# Designing a minibinder for a YdhG-like protein

The target is a bacterial YdhG-like domain-containing protein.

Target sequence: MTAKRAPNSATASKNITKRIQELGDWRGETLAWVRQVIHDADPEIQEEWKWMGTPVWSHDGGVCTGESYKQVVKLTFFRGASLQDPRKLFNSSLEGNTRRAIDIRAGEKLNEAAFKKLIRAAVAANSAATRASTSGGRSGRRSPT

Starting binder sequence: QLAKKKAKAKALAKKVLEKRKKDGDLKDPDTNADDFANKFWDDLTTNGDSIDEFFDYYYELFQ

Predicted structure:
Amino acid sequence: MTAKRAPNSATASKNITKRIQELGDWRGETLAWVRQVIHDADPEIQEEWKWMGTPVWSHDGGVCTGESYKQVVKLTFFRGASLQDPRKLFNSSLEGNTRRAIDIRAGEKLNEAAFKKLIRAAVAANSAATRASTSGGRSGRRSPT
Amino acid sequence: QLAKKKAKAKALAKKVLEKRKKDGDLKDPDTNADDFANKFWDDLTTNGDSIDEFFDYYYELFQ
């Protein structure tokens, strides 16, 4: 089944797998775990490889990135500032207008259930924006101001 | 206008490369910055990636 398009998605997934293997340390293990949990939270998630080396997960728009640095694996959520985060997973980019990030260091573990909820919330926010765009094309409803 | 956007994108791509060399897992420290920037632009436009999305992402990241 070639449901969701795409040559880019298959190539992106191959690139992400290669990055995980090439890291060869705790960052590769962390990125692999993150990838699996994202997929478990949303089996329809799409993988992208943007900006010549950045893994991106998307569903109706960007959900988050997964960048690997010397001391951290950094997950930047495109809509992070608008998401409920009761377990305070966001610990970086806290001054961003729209984005928030999770910096994961060696030996750290994310609460899996909380992370899944965060992924689902980001997807829901994207889907809500998509529904408004689709249904509001020529809708008569206008902003009160 | 497109030429100015291309030049800005290439300049930002060089900053991305510098960050990857300094803080990231760069496996090729001898990567030529001009060659990287040219390929980055080609990749960005060929894959249909939004130039504005690229600017928005890295503008906040470098703040």

All structures here, and all gains, losses and ties, are computed rather than measured.

## Design 1

Problem: How does the starting binder respond to D23S/F40A, in helices 1 and 2?

Solution: It ranks worse, so the start remains the baseline. There, binder Asp23 hydrogen bonds backbone to backbone with target Lys70, and binder Phe40 rests against target Trp51 and Met52. The variant cannot be placed reliably. Losing the aromatic ring is a plausible cost, but the replacements are not tested separately.

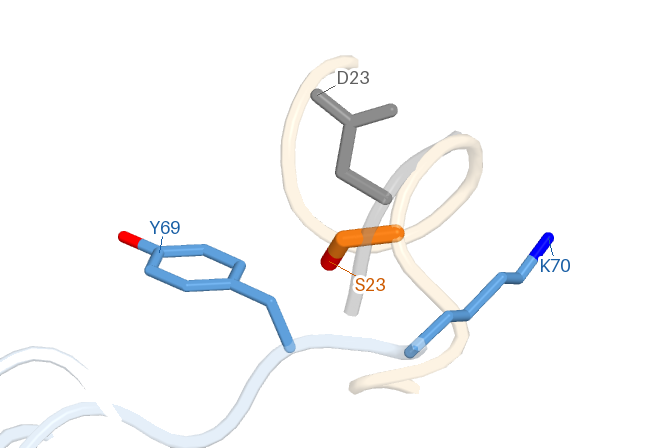
D23S, overlaid on the earlier pose near target Tyr69 and Lys70, with the old side chain gray, the new one orange and target residues blue. Throughout, dashed lines are the polar contacts of just the one model drawn; the text follows the consensus of the predictions, so the two can differ.

## Design 2

Problem: What follows from K19E/L44Y, also in helices 1 and 2?

Solution: The pair is expected to reduce affinity and is dropped. In the baseline, binder Lys19 lies against target Tyr69, while binder Leu44 grazes target Trp51. No dependable pose emerges to show whether the reversed charge or the added bulk is responsible.

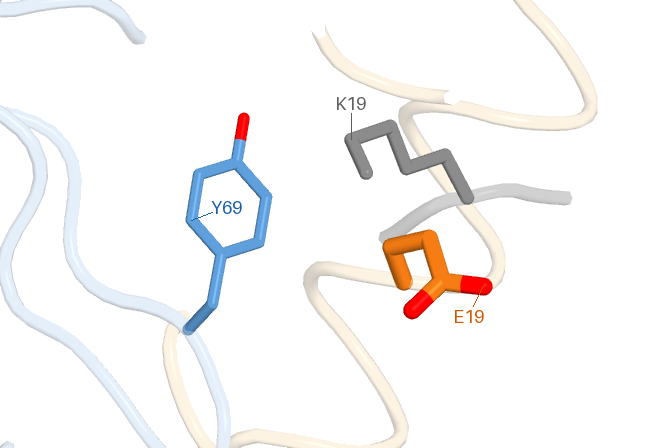
K19E beside target Tyr69.

## Design 3

Problem: Does K27Y, in the binder's first loop, change the prediction?

Solution: It ranks about the same, and the baseline stays. Binder Lys27 gives up a salt bridge to target Glu22, and the tyrosine finds no lasting partner, though binder Leu26 now meets Glu22. The salt bridge appears dispensable in this setting.

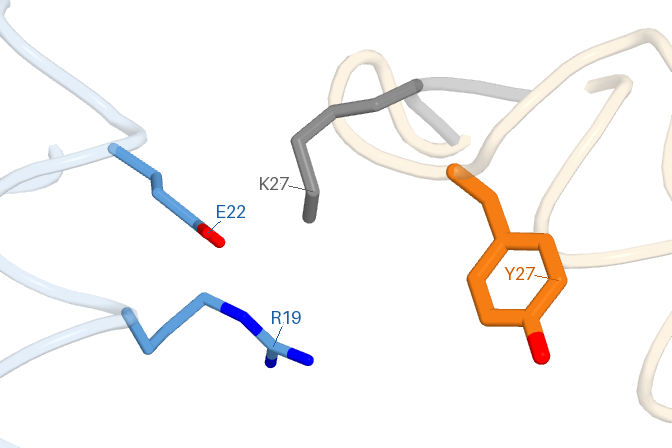
K27Y with target Arg19 and Glu22.

## Design 4

Problem: How does D25Y/S50D, with one replacement in each loop, fare?

Solution: It is expected to enhance affinity and becomes the baseline. Binder Asp25 touches only target Leu23, whereas Tyr25 spreads across Arg19, Glu22 and Leu23 and hydrogen bonds to Glu22. A broad ring suits the carbon-rich stretches of these side chains. Binder position 50 has no stable contact before or after, so Tyr25 is the likelier contributor, although it is not isolated.

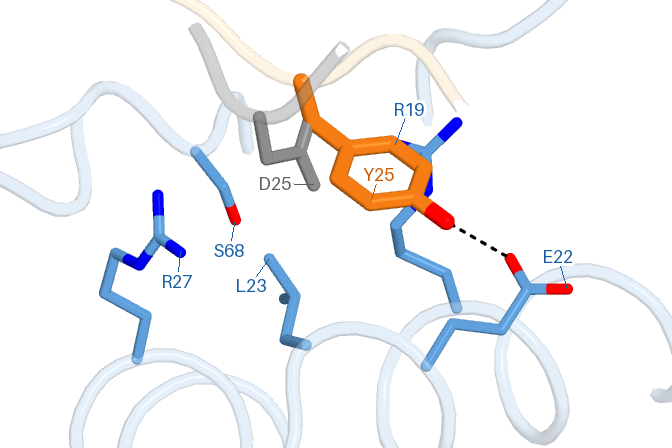
D25Y among target Arg19, Glu22, Leu23, Arg27 and Ser68.

## Design 5

Problem: What is the effect of K27G/Y58S, in the first loop and helix 3?

Solution: The calculation strongly disfavors it. Binder Tyr58 leans on target Trp51 and hydrogen bonds to Thr54 and Glu67; serine, apparently too short, keeps none of this. Binder Gly27 loses the salt bridge to target Glu22, and the pose shifts. Since design 3 tolerates losing that bridge, suspicion falls on Y58S, though glycine may also loosen the loop.

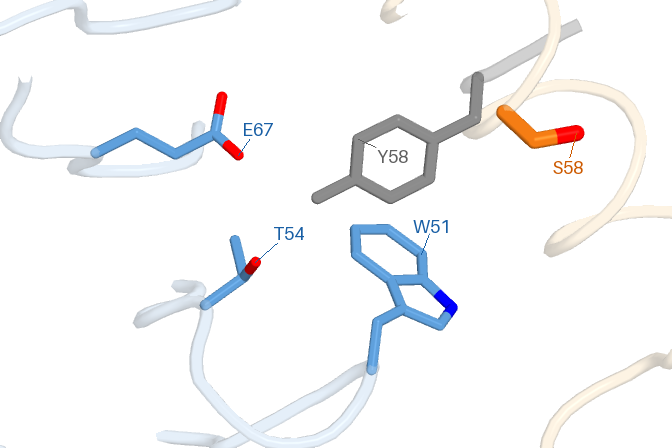
Y58S with target Trp51, Thr54 and Glu67.

## Design 6

Problem: Where does R20Y, in helix 1, rank against the baseline?

Solution: It ranks far worse. Binder Arg20 hydrogen bonds to target Thr54 and the backbone of Trp51 and Met52. With tyrosine, the model finds no convincing pose. A lone hydroxyl probably cannot stand in for a guanidinium group, which donates hydrogen bonds in several directions.

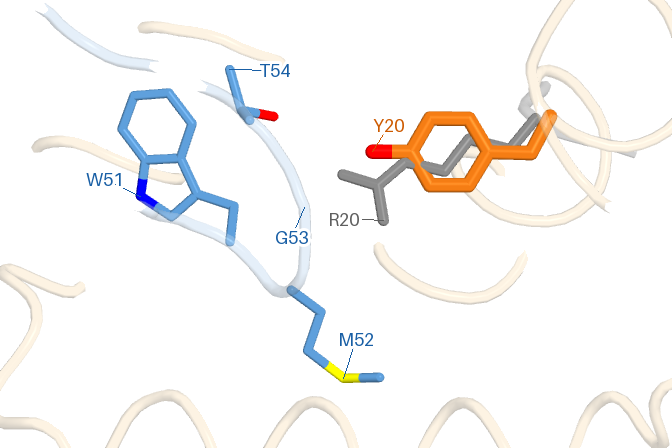
R20Y beside target Trp51, Met52, Gly53 and Thr54.

## Design 7

Problem: R20K/K27R exchanges basic residues in helix 1 and the first loop. What results?

Solution: This design is expected to be a much weaker binder. It has no reliable pose, so the fate of binder Arg20's hydrogen bonds and Lys27's salt bridge is unknown. Both charges are preserved, and position 27 tolerates change in design 3, which suggests that position 20 needs arginine's shape and reach.

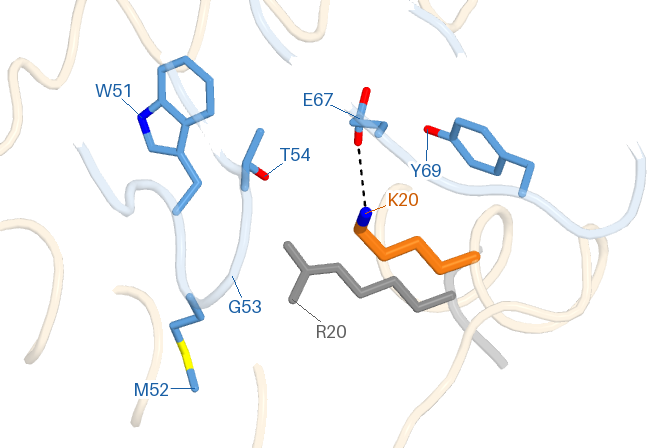
R20K with target Trp51 through Thr54, Glu67 and Tyr69.

## Design 8

Problem: What does F36T do in helix 2?

Solution: By the model, it makes binding much less likely. Binder Phe36 covers target Met52, while threonine makes no lasting contact. Binder Ala13, Val16 and Leu17 now meet Met52 without making up the loss. Methionine pairs well with aromatic rings, and a beta-branched threonine may also unsettle the helix.

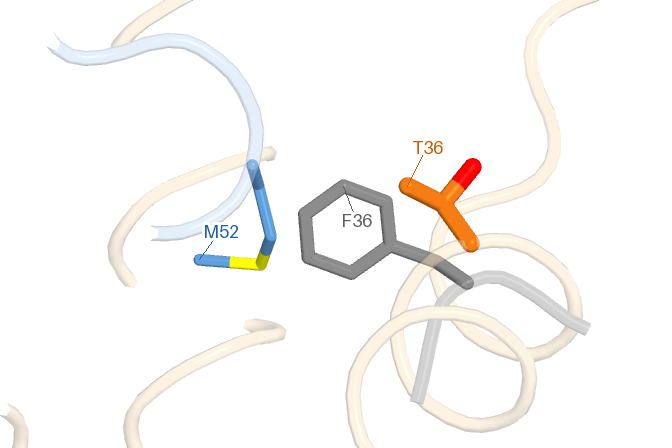
F36T next to target Met52.

## Design 9

Problem: How does Y25D/L61T, in the first loop and helix 3, compare?

Solution: It is disfavored by the calculation. Binder Tyr25's contacts with target Arg19, Glu22 and Leu23 give way to Asp25's faint touch on target Arg27, and binder Lys27 loses its salt bridge. Binder Thr61 lacks leucine's light contact with target Tyr69. This agrees with design 4 on the value of Tyr25, again without isolating it.

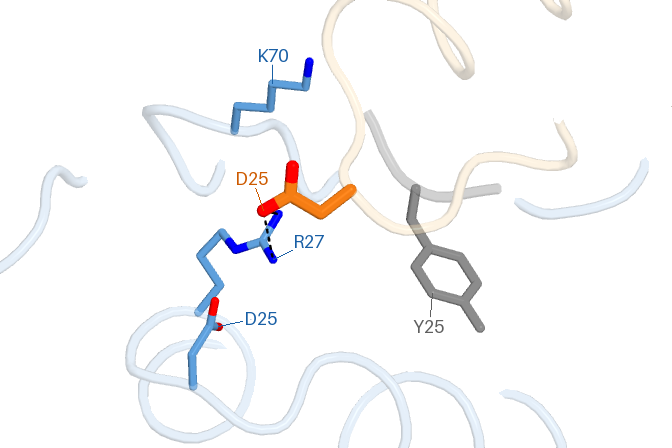
Binder Y25D near target Asp25, Arg27 and Lys70, with the old binder overlaid on the new pose.

## Design 10

Problem: What happens with D43Y in helix 2?

Solution: The design is expected to be a stronger binder and becomes the baseline. Binder Asp43 reaches only target Met52. Tyr43 lies along Lys50, Trp51 and Met52 and hydrogen bonds to the backbone of target Trp49. Binder Leu44 also settles against Trp51, and binder Asn47 bonds to the Trp49 backbone. Tyrosine seems to suit a stretch that offers both nonpolar side chains and accessible backbone.

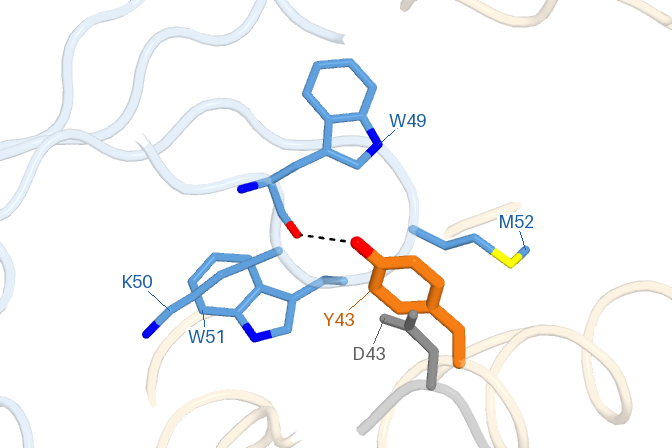
D43Y alongside target Trp49, Lys50, Trp51 and Met52.

## Design 11

Problem: How does the calculation treat D56S, in helix 3?

Solution: Predicted affinity is essentially unchanged, so the baseline stays. Binder Asp56 hydrogen bonds through its backbone to target Arg99, and Ser56 also bonds to Arg99. Elsewhere, binder Arg20 gains contact with target Gly53 while binder Tyr25 lets go of target Glu22, perhaps an even trade.

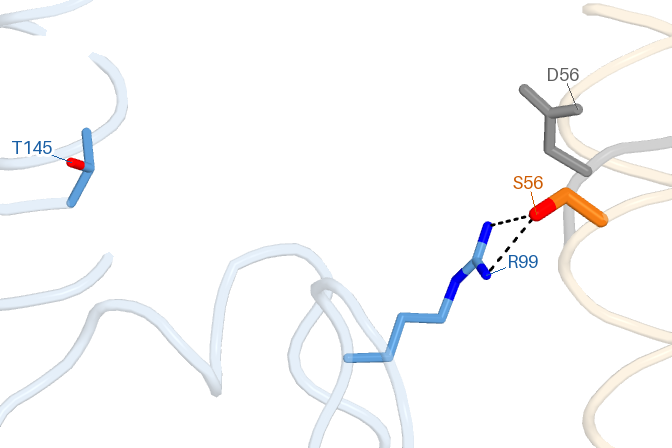
D56S with target Arg99 and Thr145.

## Design 12

Problem: What comes of N47Q/L61N, in helices 2 and 3?

Solution: The pair ranks worse. Binder Gln47 loses asparagine's hydrogen bond to the target Trp49 backbone, possibly because the longer side chain misplaces the amide. Binder Leu61 sits against target Lys74, whereas Asn61 only skims Tyr69, Lys74 and Thr76. Either loss could account for the result.

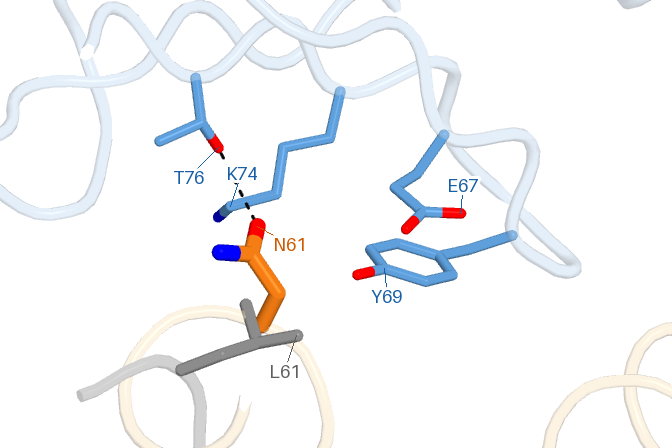
L61N near target Glu67, Tyr69, Lys74 and Thr76.

## Design 13

Problem: Y25I/K27A alters two positions in the first loop. How does it fare?

Solution: It is expected to reduce affinity. Binder Ile25 still meets target Arg19 and Leu23 but loses tyrosine's packing and hydrogen bond with Glu22, and binder Ala27 cannot form the salt bridge to that residue. Backbone bonds to target Lys70 also rearrange. Releasing Glu22 from both positions may matter, though the contacts do not settle the cause.

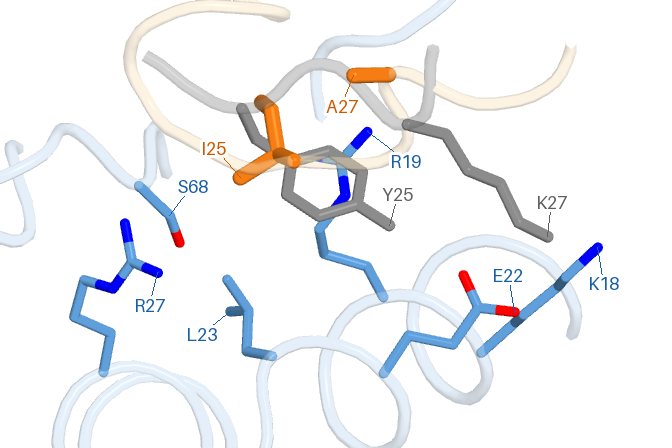
Y25I/K27A with target Lys18, Arg19, Glu22, Leu23, Arg27 and Ser68.

## Design 14

Problem: What is predicted for F36Y/D56S, in helices 2 and 3?

Solution: The calculation favors it, and both replacements enter the baseline. Binder Tyr36 covers target Met52 as phenylalanine does, and binder Ser56 bonds to target Arg99. Binder Arg20 gains contact with target Gly53 and a hydrogen bond to Thr54, while binder Tyr25 releases target Glu22, which therefore seems inessential. Because D56S alone is neutral, the gain probably comes from F36Y or the combination. The new hydroxyl has no evident target partner to explain it.

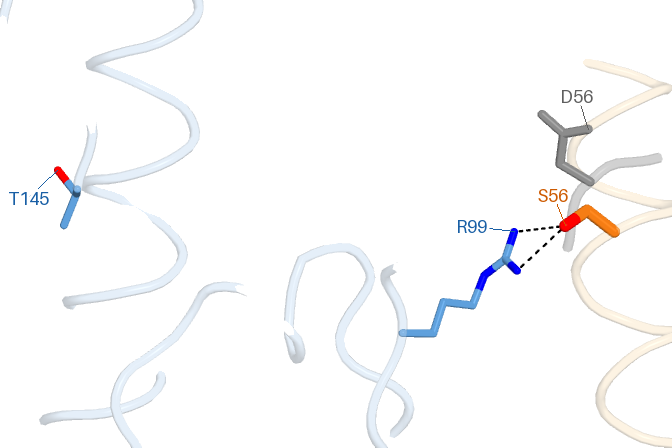
D56S beside target Arg99 and Thr145.

## Design 15

Problem: Where does K27A/Y58Q, in the first loop and helix 3, stand?

Solution: It is far less likely to bind, by the model. Binder Lys27 has no stable contact in this baseline, and alanine just brushes target Glu22. Binder Gln58 hardly reaches target Trp51 and loses tyrosine's hydrogen bonds to Thr54 and Glu67. Binder Tyr43 and Asn47 also release target Trp49. Together with design 5, this suggests that polarity alone cannot replace Tyr58.

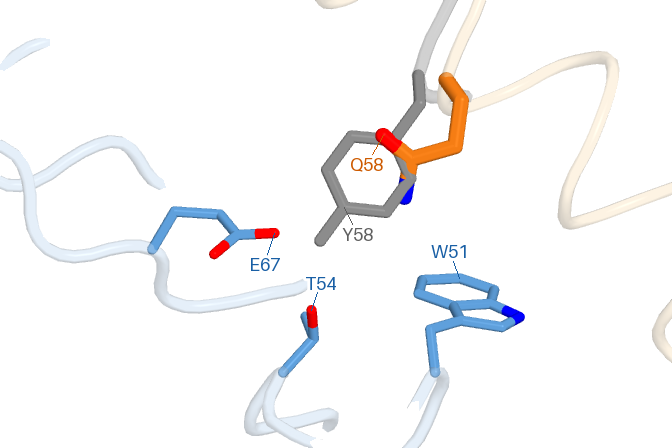
Y58Q with target Trp51, Thr54 and Glu67.

## Design 16

Problem: What follows from F40L/D49E, in helix 2 and the second loop?

Solution: A weaker binder is expected. Binder Leu40 keeps phenylalanine's contacts with target Trp51 and Met52. Binder Glu49 gains a salt bridge to target Lys50 but gives up aspartate's packing against Trp51 and its bond to that residue's backbone. Binder Tyr43 and Asn47 lose their bonds to target Trp49. The charge pair apparently does not repay the poorer fit, which either replacement could cause.

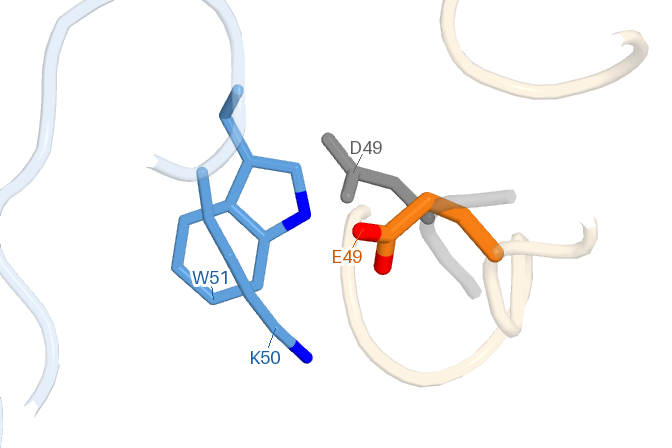
D49E next to target Lys50 and Trp51.

## Design 17

Problem: How does L26A/Y59G, in the first loop and helix 3, rank?

Solution: It ranks far worse, although neither original residue steadily contacts the target. Binder Ala26 now meets target Arg19 and pairs backbones with Ser68, while binder Gly59 remains unengaged. Binder Tyr25 moves from target Arg19 to Gly53 and Glu67. Binder Leu26 and Tyr59 may support the binder's own shape, and glycine tends to destabilize helices.

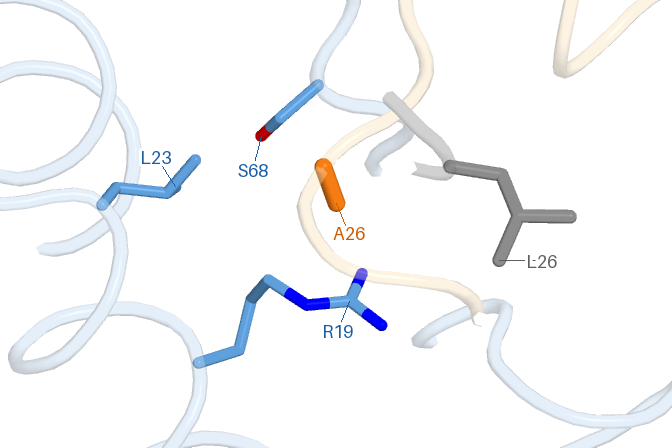
L26A near target Arg19, Leu23 and Ser68, with the old binder overlaid on the new pose.

## Design 18

Problem: F40Y adds a hydroxyl in helix 2. What is its effect?

Solution: It is expected to reduce affinity. Binder Tyr40 retains the packing against target Trp51 and Met52 and adds a hydrogen bond to the Trp51 backbone, so the contacts do not explain the decline. Stripping water from the hydroxyl may cost more than the bond returns.

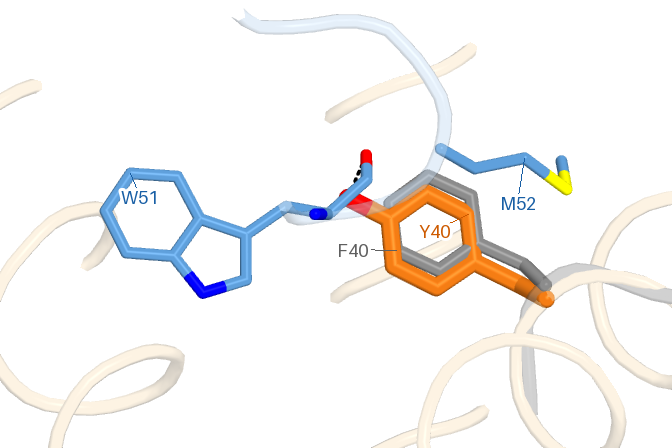
F40Y against target Trp51 and Met52.

## Design 19

Problem: What does L26A/F40L, in the first loop and helix 2, produce?

Solution: The result is strongly disfavored by the calculation. Binder Leu40 still touches target Trp51 and Met52. As in design 17, binder Ala26 engages target Arg19 and Ser68, and binder Tyr25 moves to target Gly53 and Glu67. The recurrence points to L26A as the source of the rearrangement, though F40L may share in the penalty.

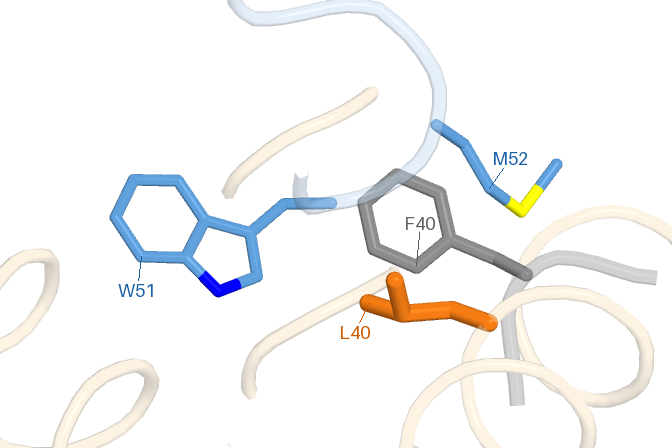
F40L with target Trp51 and Met52.

## What the target wants from a binder

The best overall is design 14, which carries D25Y/F36Y/D43Y/S50D/D56S. It ranks far better than the start, and its interface is predicted with confidence.

Final sequence: QLAKKKAKAKALAKKVLEKRKKDGYLKDPDTNADDYANKFWDYLTTNGDDIDEFFSYYYELFQ

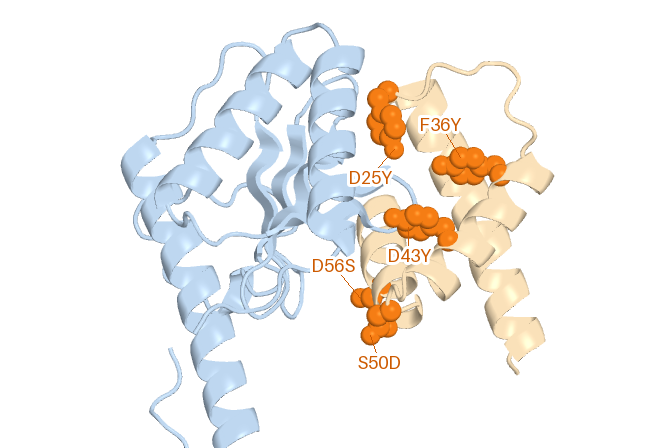
The final complex, with the target pale blue, the binder pale orange and side chains that differ from the start as orange spheres.

The predictions favor surrounding target Trp51 and Met52 with aromatic side chains. On the binder, tyrosine is preferred at 36 and 43, phenylalanine at 40, and tyrosine at 58, where it also bonds to target Thr54 and Glu67. Arginine is favored at binder position 20, apparently for its hydrogen bonds to the same target loop. Binder Phe54 and Tyr57 also contact Trp51, and binder Glu53 and Glu60 form salt bridges with target Lys50 and Arg99, respectively, but these positions are untested.

With less certainty, since the evidence comes from paired replacements, the calculation favors binder Tyr25 against target Arg19, leucine at binder positions 26 and 61, and the binder's short polar Asn47 and Asp49 against the target backbone. Binder positions 27 and 56 each tolerate a replacement.

The predictions argue against shrinking the interface aromatics, replacing binder Arg20, adding a hydroxyl at position 40, or trimming residues merely because they do not touch the target. A new hydrogen bond or salt bridge is not by itself enough to raise predicted affinity.